# Reshaping a minibinder against ribosomal protein bS6

The target was bS6, a protein of the small ribosomal subunit, from a PVC group bacterium. Its site comprised a sheet bearing both hydrophobic and charged side chains, together with an adjoining helix.

Target sequence: MRKYDGTYIFVGLAKDDNVDALLDKAQSEITRLNGVVVNTEVLGKRTFARPMNKKESGVYARIRFEMDPAKVNALRDRYLIMEDMFRVQLQVVDERREATLAEQAVKFKAREEARQAAAEAAAEAAEENDYDDAVESDSDDYAADEV

Starting binder, 78 residues: GKVVTIPMGFAENVLEEAKQAIRETRRLVREEGEEERLIPFRDLTKDDIFDLMIYAMDEDFYFRPDLENGILYVWVEP

The predicted pose of the binder on its target:
């Protein structure tokens, strides 16, 4: 048993496509091969417009599962014949990469907090400068407002 | 794995710049023997992320989206 991540793009032509039914089909192929679904995430839906009046939409999903590595090729083969499966990619979960991704998430959060704090400080400093200059700079100045 | 930030312009062809950076990563890993590289692409729209995911699937790249934060992590295995 190893952990895998599956990324799925389902193609639906009607707006009443049942996302849960599409996900159930993908999950059932995993359990049919004695795999265990750990987590399922719907990433989103995208609608493509055509110049010629035909619309296509895709549902993007990710399923984390555990499976005997010897059966993964059989799983891939079953997905390839599914009518609604536009794309599928299966990848082994790597603990080192999971740790790197977690570190990047922490760094991103810290970077966003620092950016937000700097933006707030810059806005506050700009207000102080405007306030200090307000008497001299003609805050009711019609020059920028020629109308 | 090693994380690499590749400079990108945010011109009107952000997808093409991201695709180019992805291809360069493959060259570095497979042709020059570098270790696996993880590249974060930031400030992406959800549509950009979805377009890059299709490209990555078609070109045998791996990825992890973070749609809430507008990030796509991309990597290549040796």
């Amino acid at each position: 048993m190893r952990k895998y991540d599956g990324t799925y793009i389902f193609v639906g032509l009607a707006k009443d496509d049942n996302v849960d039914a599409l996900l159930d089909k993908a999950q059932s192929e995993i359990t049919r091969l004695n795999g265990v679904v750990v987590n399922t995430e719907v990433l989103g839906k995208r609608t493509f417009a055509r110049p010629m009046n035909k619309k296509e939409s895709g549902v993007y999903a990710r399923i984390r599962f555990e499976m005997d590595p010897a059966k993964v090729n059989a799983l891939r083969d079953r997905y390839l014949i599914m009518e609604d499966m536009f794309r599928v990619q299966l990848q082994v979960v790597d603990e080192r990469r999971e740790a790197t991704l977690a570190e990047q998430a922490v760094k991103f959060k810290a970077r966003e907090e620092a950016r937000q704090a700097a933006a707030e400080a810059a806005a506050e400093a700009a207000e102080e400068n405007d306030y200090d200059d307000a008497v001299e700079s003609d805050s009711d100045d019609y020059a920028a407002d020629e109308v | 794995g090693k994380v690499v930030t590749i400079p990108m312009g945010f011109a009107e062809n952000v997808l093409e710049e991201a695709k180019q950076a992805i291809r360069e990563t493959r060259r570095l890993v497979r042709e020059e023997g570098e270790e696996e590289r993880l590249i974060p692409f930031r400030d992406l729209t959800k549509d950009d992320i979805f377009d890059l995911m299709i490209y990555a699937m078609d070109e045998d790249f791996y990825f992890r989206p973070d749609l809430e934060n507008g990030i796509l992590y991309v990597w290549v295995e040796p």

All structures and binding effects described here came from computational prediction, not from laboratory measurement. Each variant made one or two swaps in the incumbent, the best binder so far.

## 1. E to R at position 36, D to E at position 58

Binder E36 formed a salt bridge with target R97, and binder D58 with target R87. The swaps were expected to leave the complex about as strong, and the incumbent stayed. E58 kept its bridge, whereas R36 faced the like charge of target R97, with no evident net cost.

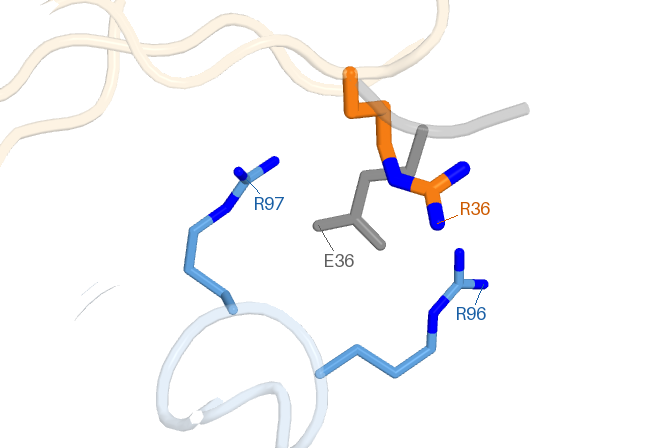
E to R at position 36 near target R96 and R97, with the old side chain gray, the new one orange and target residues blue. In every panel, a dashed line is a polar contact in that particular model; some don't hold up in repeat predictions, and the text doesn't count them.

## 2. M to D at position 57, N to F at position 69

The binder's helical M57 lay against target T7, I9, R87 and Q89, while its N69 touched target F108. Versus the incumbent, this variant was predicted to bind worse. The binder shifted, with D57 only grazing target R87 and F69 meeting target F108 and K109. Lost methionine packing was a plausible cause, although neither swap was tested alone.

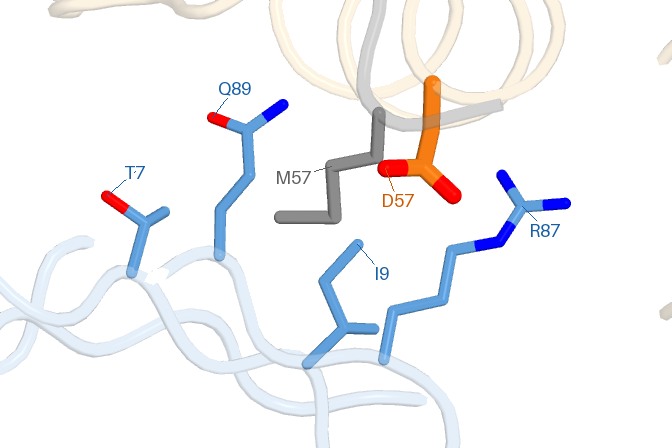
M to D at position 57, with target T7, I9, R87 and Q89.

## 3. Y to V at position 73

Y73, on the binder's third strand, rested against target L101 and Q104. Under this swap, modelled binding was worse. Valine reached only L101 and the binder shifted, suggesting that a small side chain could not span this stretch of helix.

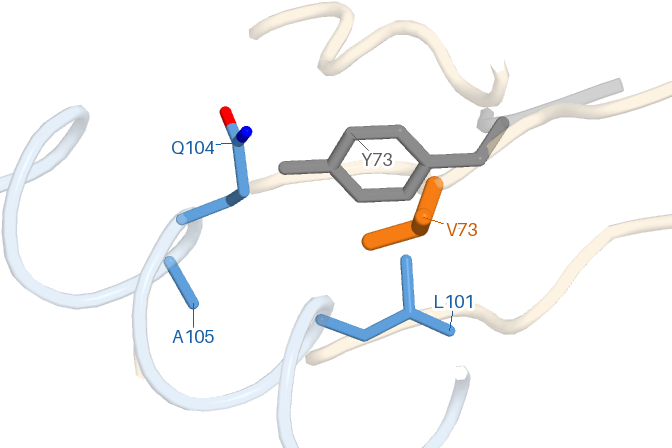
Y to V at position 73, with target L101, Q104 and A105.

## 4. F to H at position 63, Y to L at position 73

F63, on the binder's second strand, touched target T7 and Q89, and Y73 spanned target L101 and Q104. The pair was expected to weaken the complex greatly. H63 hydrogen-bonded to target Y60 instead, and L73 met target R97 and L101. Disturbing aromatic packing on both sheet and helix may have compounded the cost.

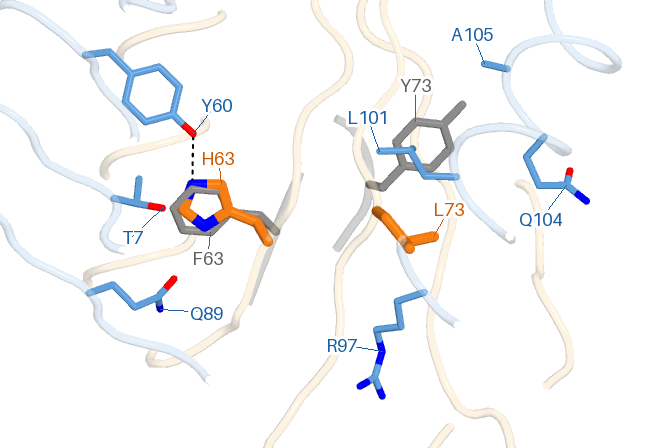
F to H at position 63 and Y to L at position 73, with target T7, Y60, Q89, R97, L101 and Q104.

## 5. F to L at position 61, Y to S at position 73

The backbone of binder loop residue F61 hydrogen-bonded to target Q89, while Y73 covered target L101 and Q104. Versus the incumbent, the variant was predicted to bind far worse. Its placement was too uncertain for contacts to explain the result.

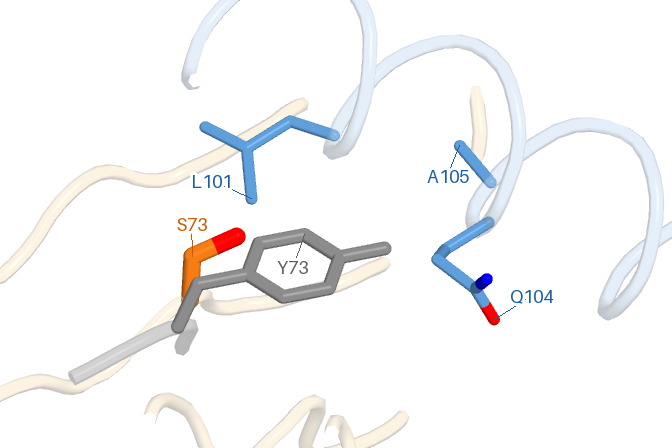
Y to S at position 73, with target L101, Q104 and A105.

## 6. L to Q at position 38, N to S at position 69

L38, on the binder's first strand, contacted target T100 and L101, and N69 touched target F108. With these swaps, computed binding was far worse. S69 retained its contact, but Q38 merely brushed target Q104. Lost hydrophobic packing probably mattered, though the serine could have contributed.

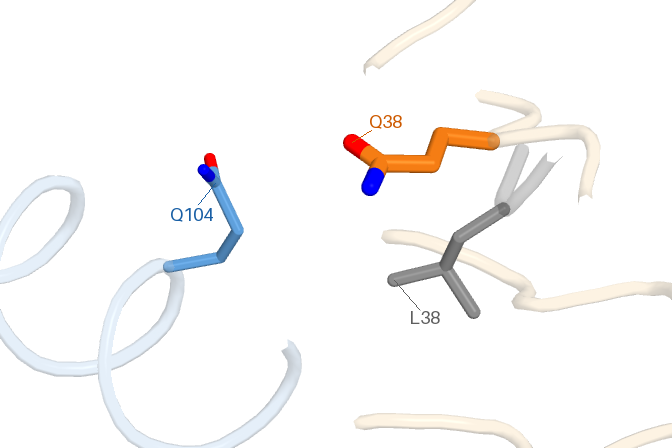
L to Q at position 38 near target Q104, with the old binder overlaid on the new pose.

## 7. E to V at position 36

Binder loop residue E36 paired with target R97 but also lay near the target's acidic D94. The swap was expected to weaken the complex. V36 touched target L101, and binder Y73 lost target Q104. The broken salt bridge was an incomplete explanation, since variant 1 had also lost it without a net penalty.

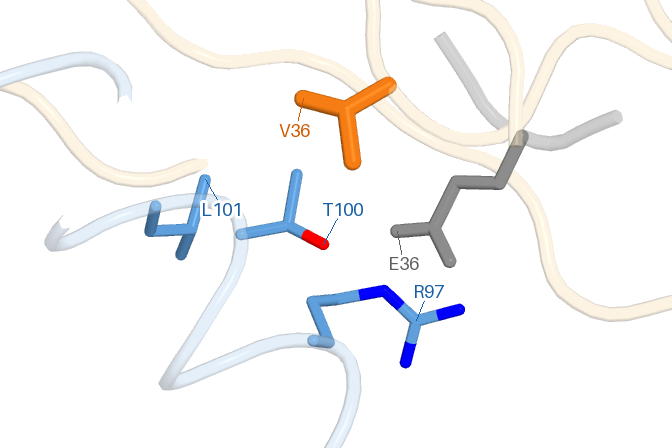
E to V at position 36 near target R97, T100 and L101, with the old binder overlaid on the new pose.

## 8. D to Y at position 58

D58, on the binder's second helix, formed a salt bridge with target R87. Versus the incumbent, the variant was predicted to bind worse. Tyrosine offered that arginine only a hydrogen bond. Together with the glutamate tolerated in variant 1, this suggested a preference for negative charge.

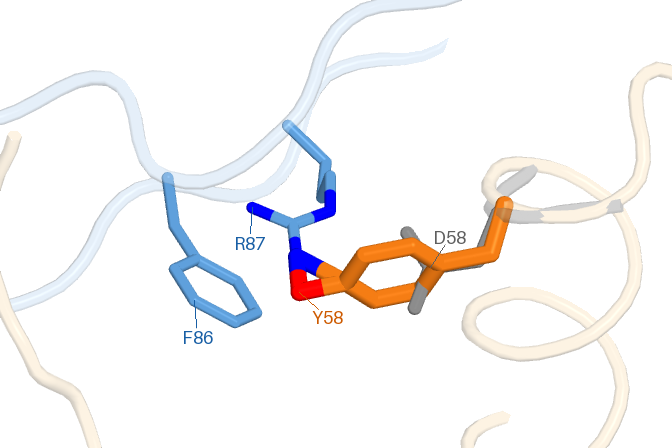
D to Y at position 58, with target F86 and R87.

## 9. W to F at position 75

W75, on the binder's third strand, touched target Q91 and R97. Under this swap, modelled binding was better, and the variant became the incumbent. F75 settled against target R97, T100 and L101, while binder D60 and Y62 gained hydrogen bonds to target Q91 and D5, respectively. The smaller ring apparently fitted the helix more closely.

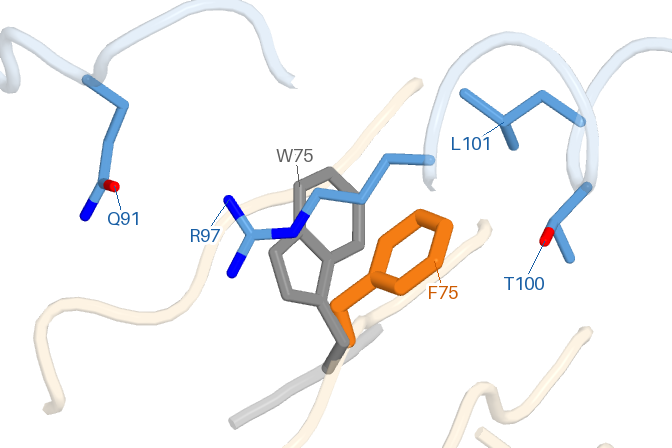
W to F at position 75, with target Q91, R97, T100 and L101.

## 10. M to R at position 57, R to S at position 64

Binder M57 covered target T7, I9, R87, V88 and Q89, and binder R64 formed salt bridges with target D5 and E98. The swaps were expected to weaken the complex greatly. In a shifted pose, R57 scarcely reached target Q89, and S64 kept only a contact with target L101. Lost packing and lost charge pairing probably both contributed.

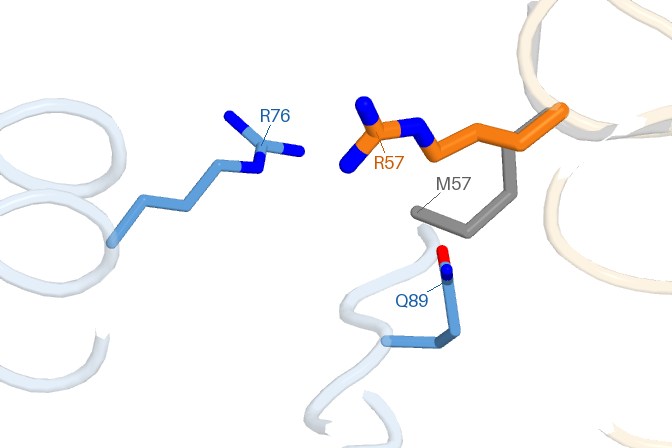
M to R at position 57, with target R76 and Q89 and the old binder overlaid on the new pose.

## 11. F to I at position 50, F to E at position 75

The binder's helical F50 lay across target L43, G44, R46 and Y60, and F75 against target R97, T100 and L101. Versus the incumbent, this variant was predicted to bind far worse. I50 retained only target R46 and Y60, while E75 traded its packing for a salt bridge with target R97. That bridge seemingly could not compensate for removing both rings.

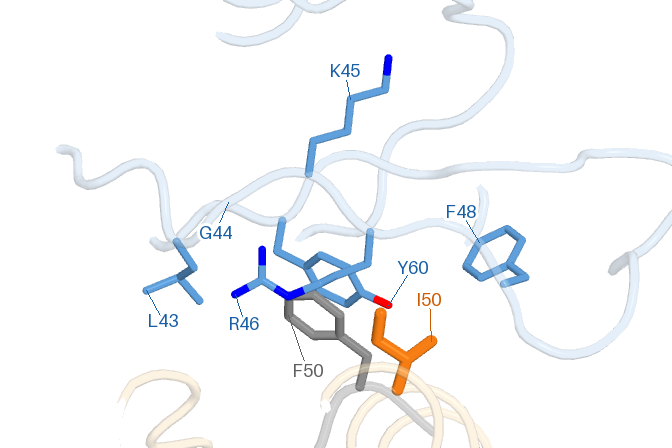
F to I at position 50, with target L43, G44, R46 and Y60.

## 12. L to Y at position 67

Binder loop residue L67 touched target L43. With tyrosine there, computed binding was worse. Y67 reached target L43 and Y60, but binder F50 exchanged target L43 and G44 for I9 and F48. The bulkier ring may have crowded F50 out of a better position.

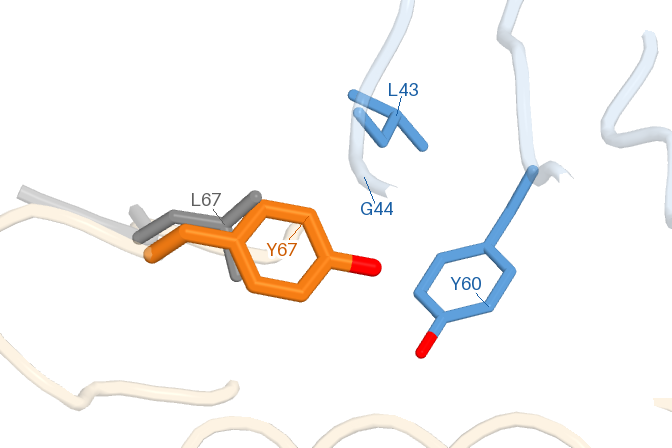
L to Y at position 67, with target L43, G44 and Y60.

## 13. D to W at position 47, D to H at position 60

The binder's helical D47 formed a salt bridge with target R46, and its loop residue D60 hydrogen-bonded to target Q91. The swaps were expected to leave binding essentially unchanged and were not kept. W47 leaned on target R46, H60 skimmed target Q89 and Q91, and binder M53 gained contact with target L43. Either the lost polar contacts mattered little or packing offset them.

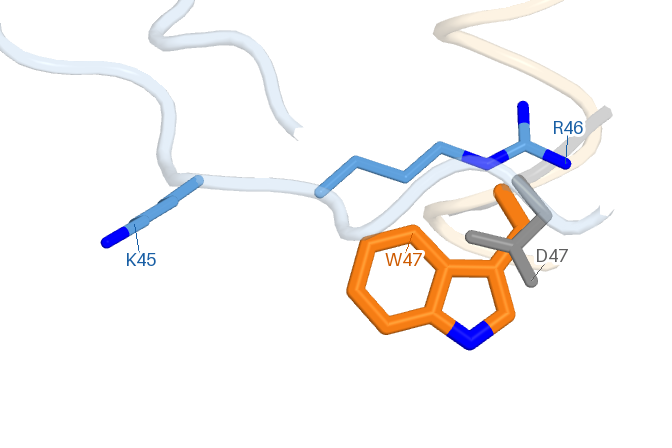
D to W at position 47, with target K45 and R46.

## 14. D to N at position 60

Binder D60 made backbone and side-chain hydrogen bonds with target Q91. The variant was predicted to bind about as well as the incumbent, which stayed. Asparagine preserved these bonds, suggesting that the charge was dispensable.

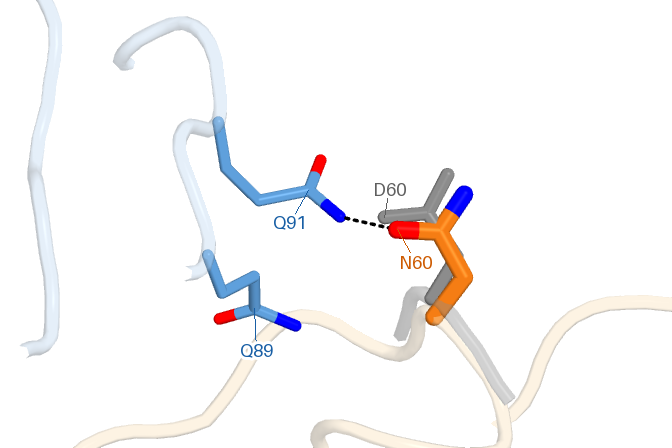
D to N at position 60, with target Q89 and Q91.

## 15. I to E at position 54, L to P at position 67

The binder's helical I54 contacted target I9 and Y60, while L67 touched target L43. Under these swaps, modelled binding was better, and both entered the incumbent. E54 still touched target I9 and added a salt bridge with target R87, while P67 retained target L43. Glutamate may have combined packing with charge pairing, and proline may have stiffened the loop, but their contributions were not separated.

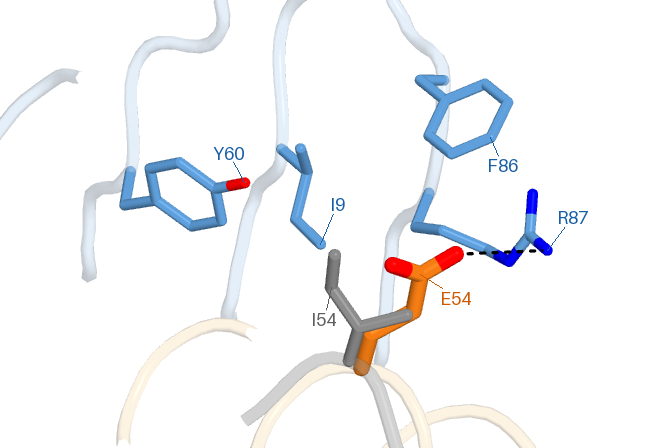
I to E at position 54, with target I9, Y60, F86 and R87.

## 16. Y to W at position 73

Binder Y73 still rested on target L101 and Q104. The swap was expected to leave the complex about as strong and was not adopted. W73 kept both contacts and reached target F108, which binder N69 lost. Either large aromatic residue apparently sufficed.

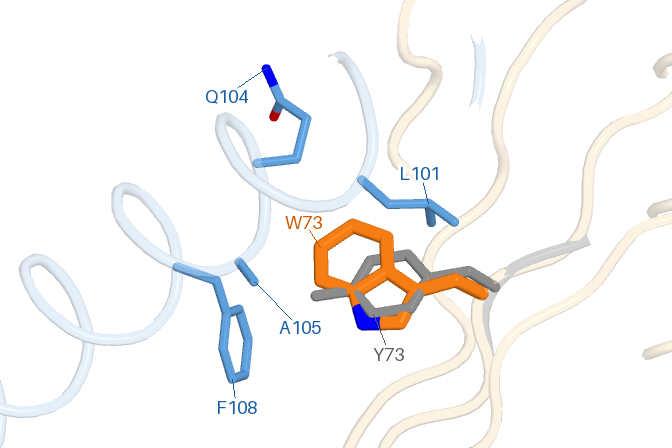
Y to W at position 73, with target L101, Q104, A105 and F108.

## 17. D to N at position 60

Binder D60 now hydrogen-bonded to both target Q89 and Q91. Versus the incumbent, the variant was predicted to bind about equally well, so aspartate stayed. N60 bonded only to target Q89, suggesting that this position's bonds to Q91 contributed little.

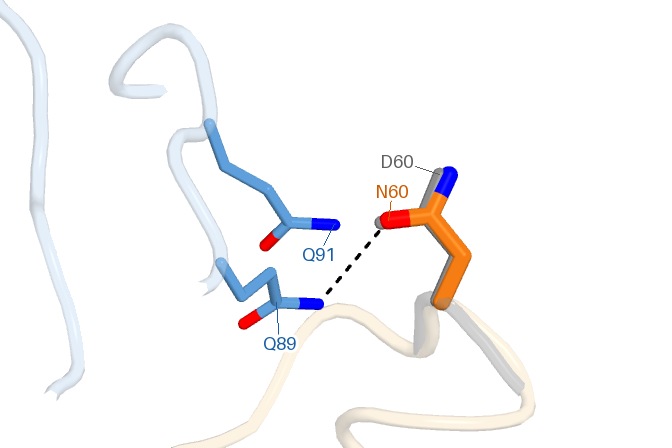
D to N at position 60, beside target Q89 and Q91.

## The resulting design

The best design was variant 15, carrying W to F at position 75, I to E at position 54 and L to P at position 67. It was predicted to bind far better than the start, with a confidently modelled interface.

Final sequence: GKVVTIPMGFAENVLEEAKQAIRETRRLVREEGEEERLIPFRDLTKDDIFDLMEYAMDEDFYFRPDPENGILYVFVEP

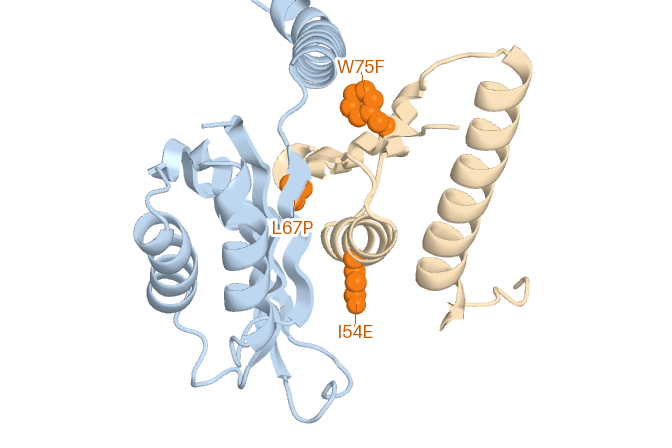
The whole final complex, with the target pale blue, the binder pale orange and side chains that differ from the start as orange spheres.

## What the target wanted

The predictions favored hydrophobic coverage of both surfaces: binder F50, M57 and F63 on the target's sheet, and L38, F75 and a large aromatic residue at position 73 on its helix. Single swaps supported the choices at 73 and 75, whereas the others rested on paired changes.

Around this packing, the favored design placed acidic binder residues 54 and 58 beside target R87 and kept binder R64 near target D5 and E98. Binder position 67 accommodated leucine or proline, while positions 47 and 60 appeared tolerant. The predictions argued against valine at 36 or 73 and tyrosine at 58 or 67 and, less directly, against polar or charged replacements at 38, 57, 63 and 75.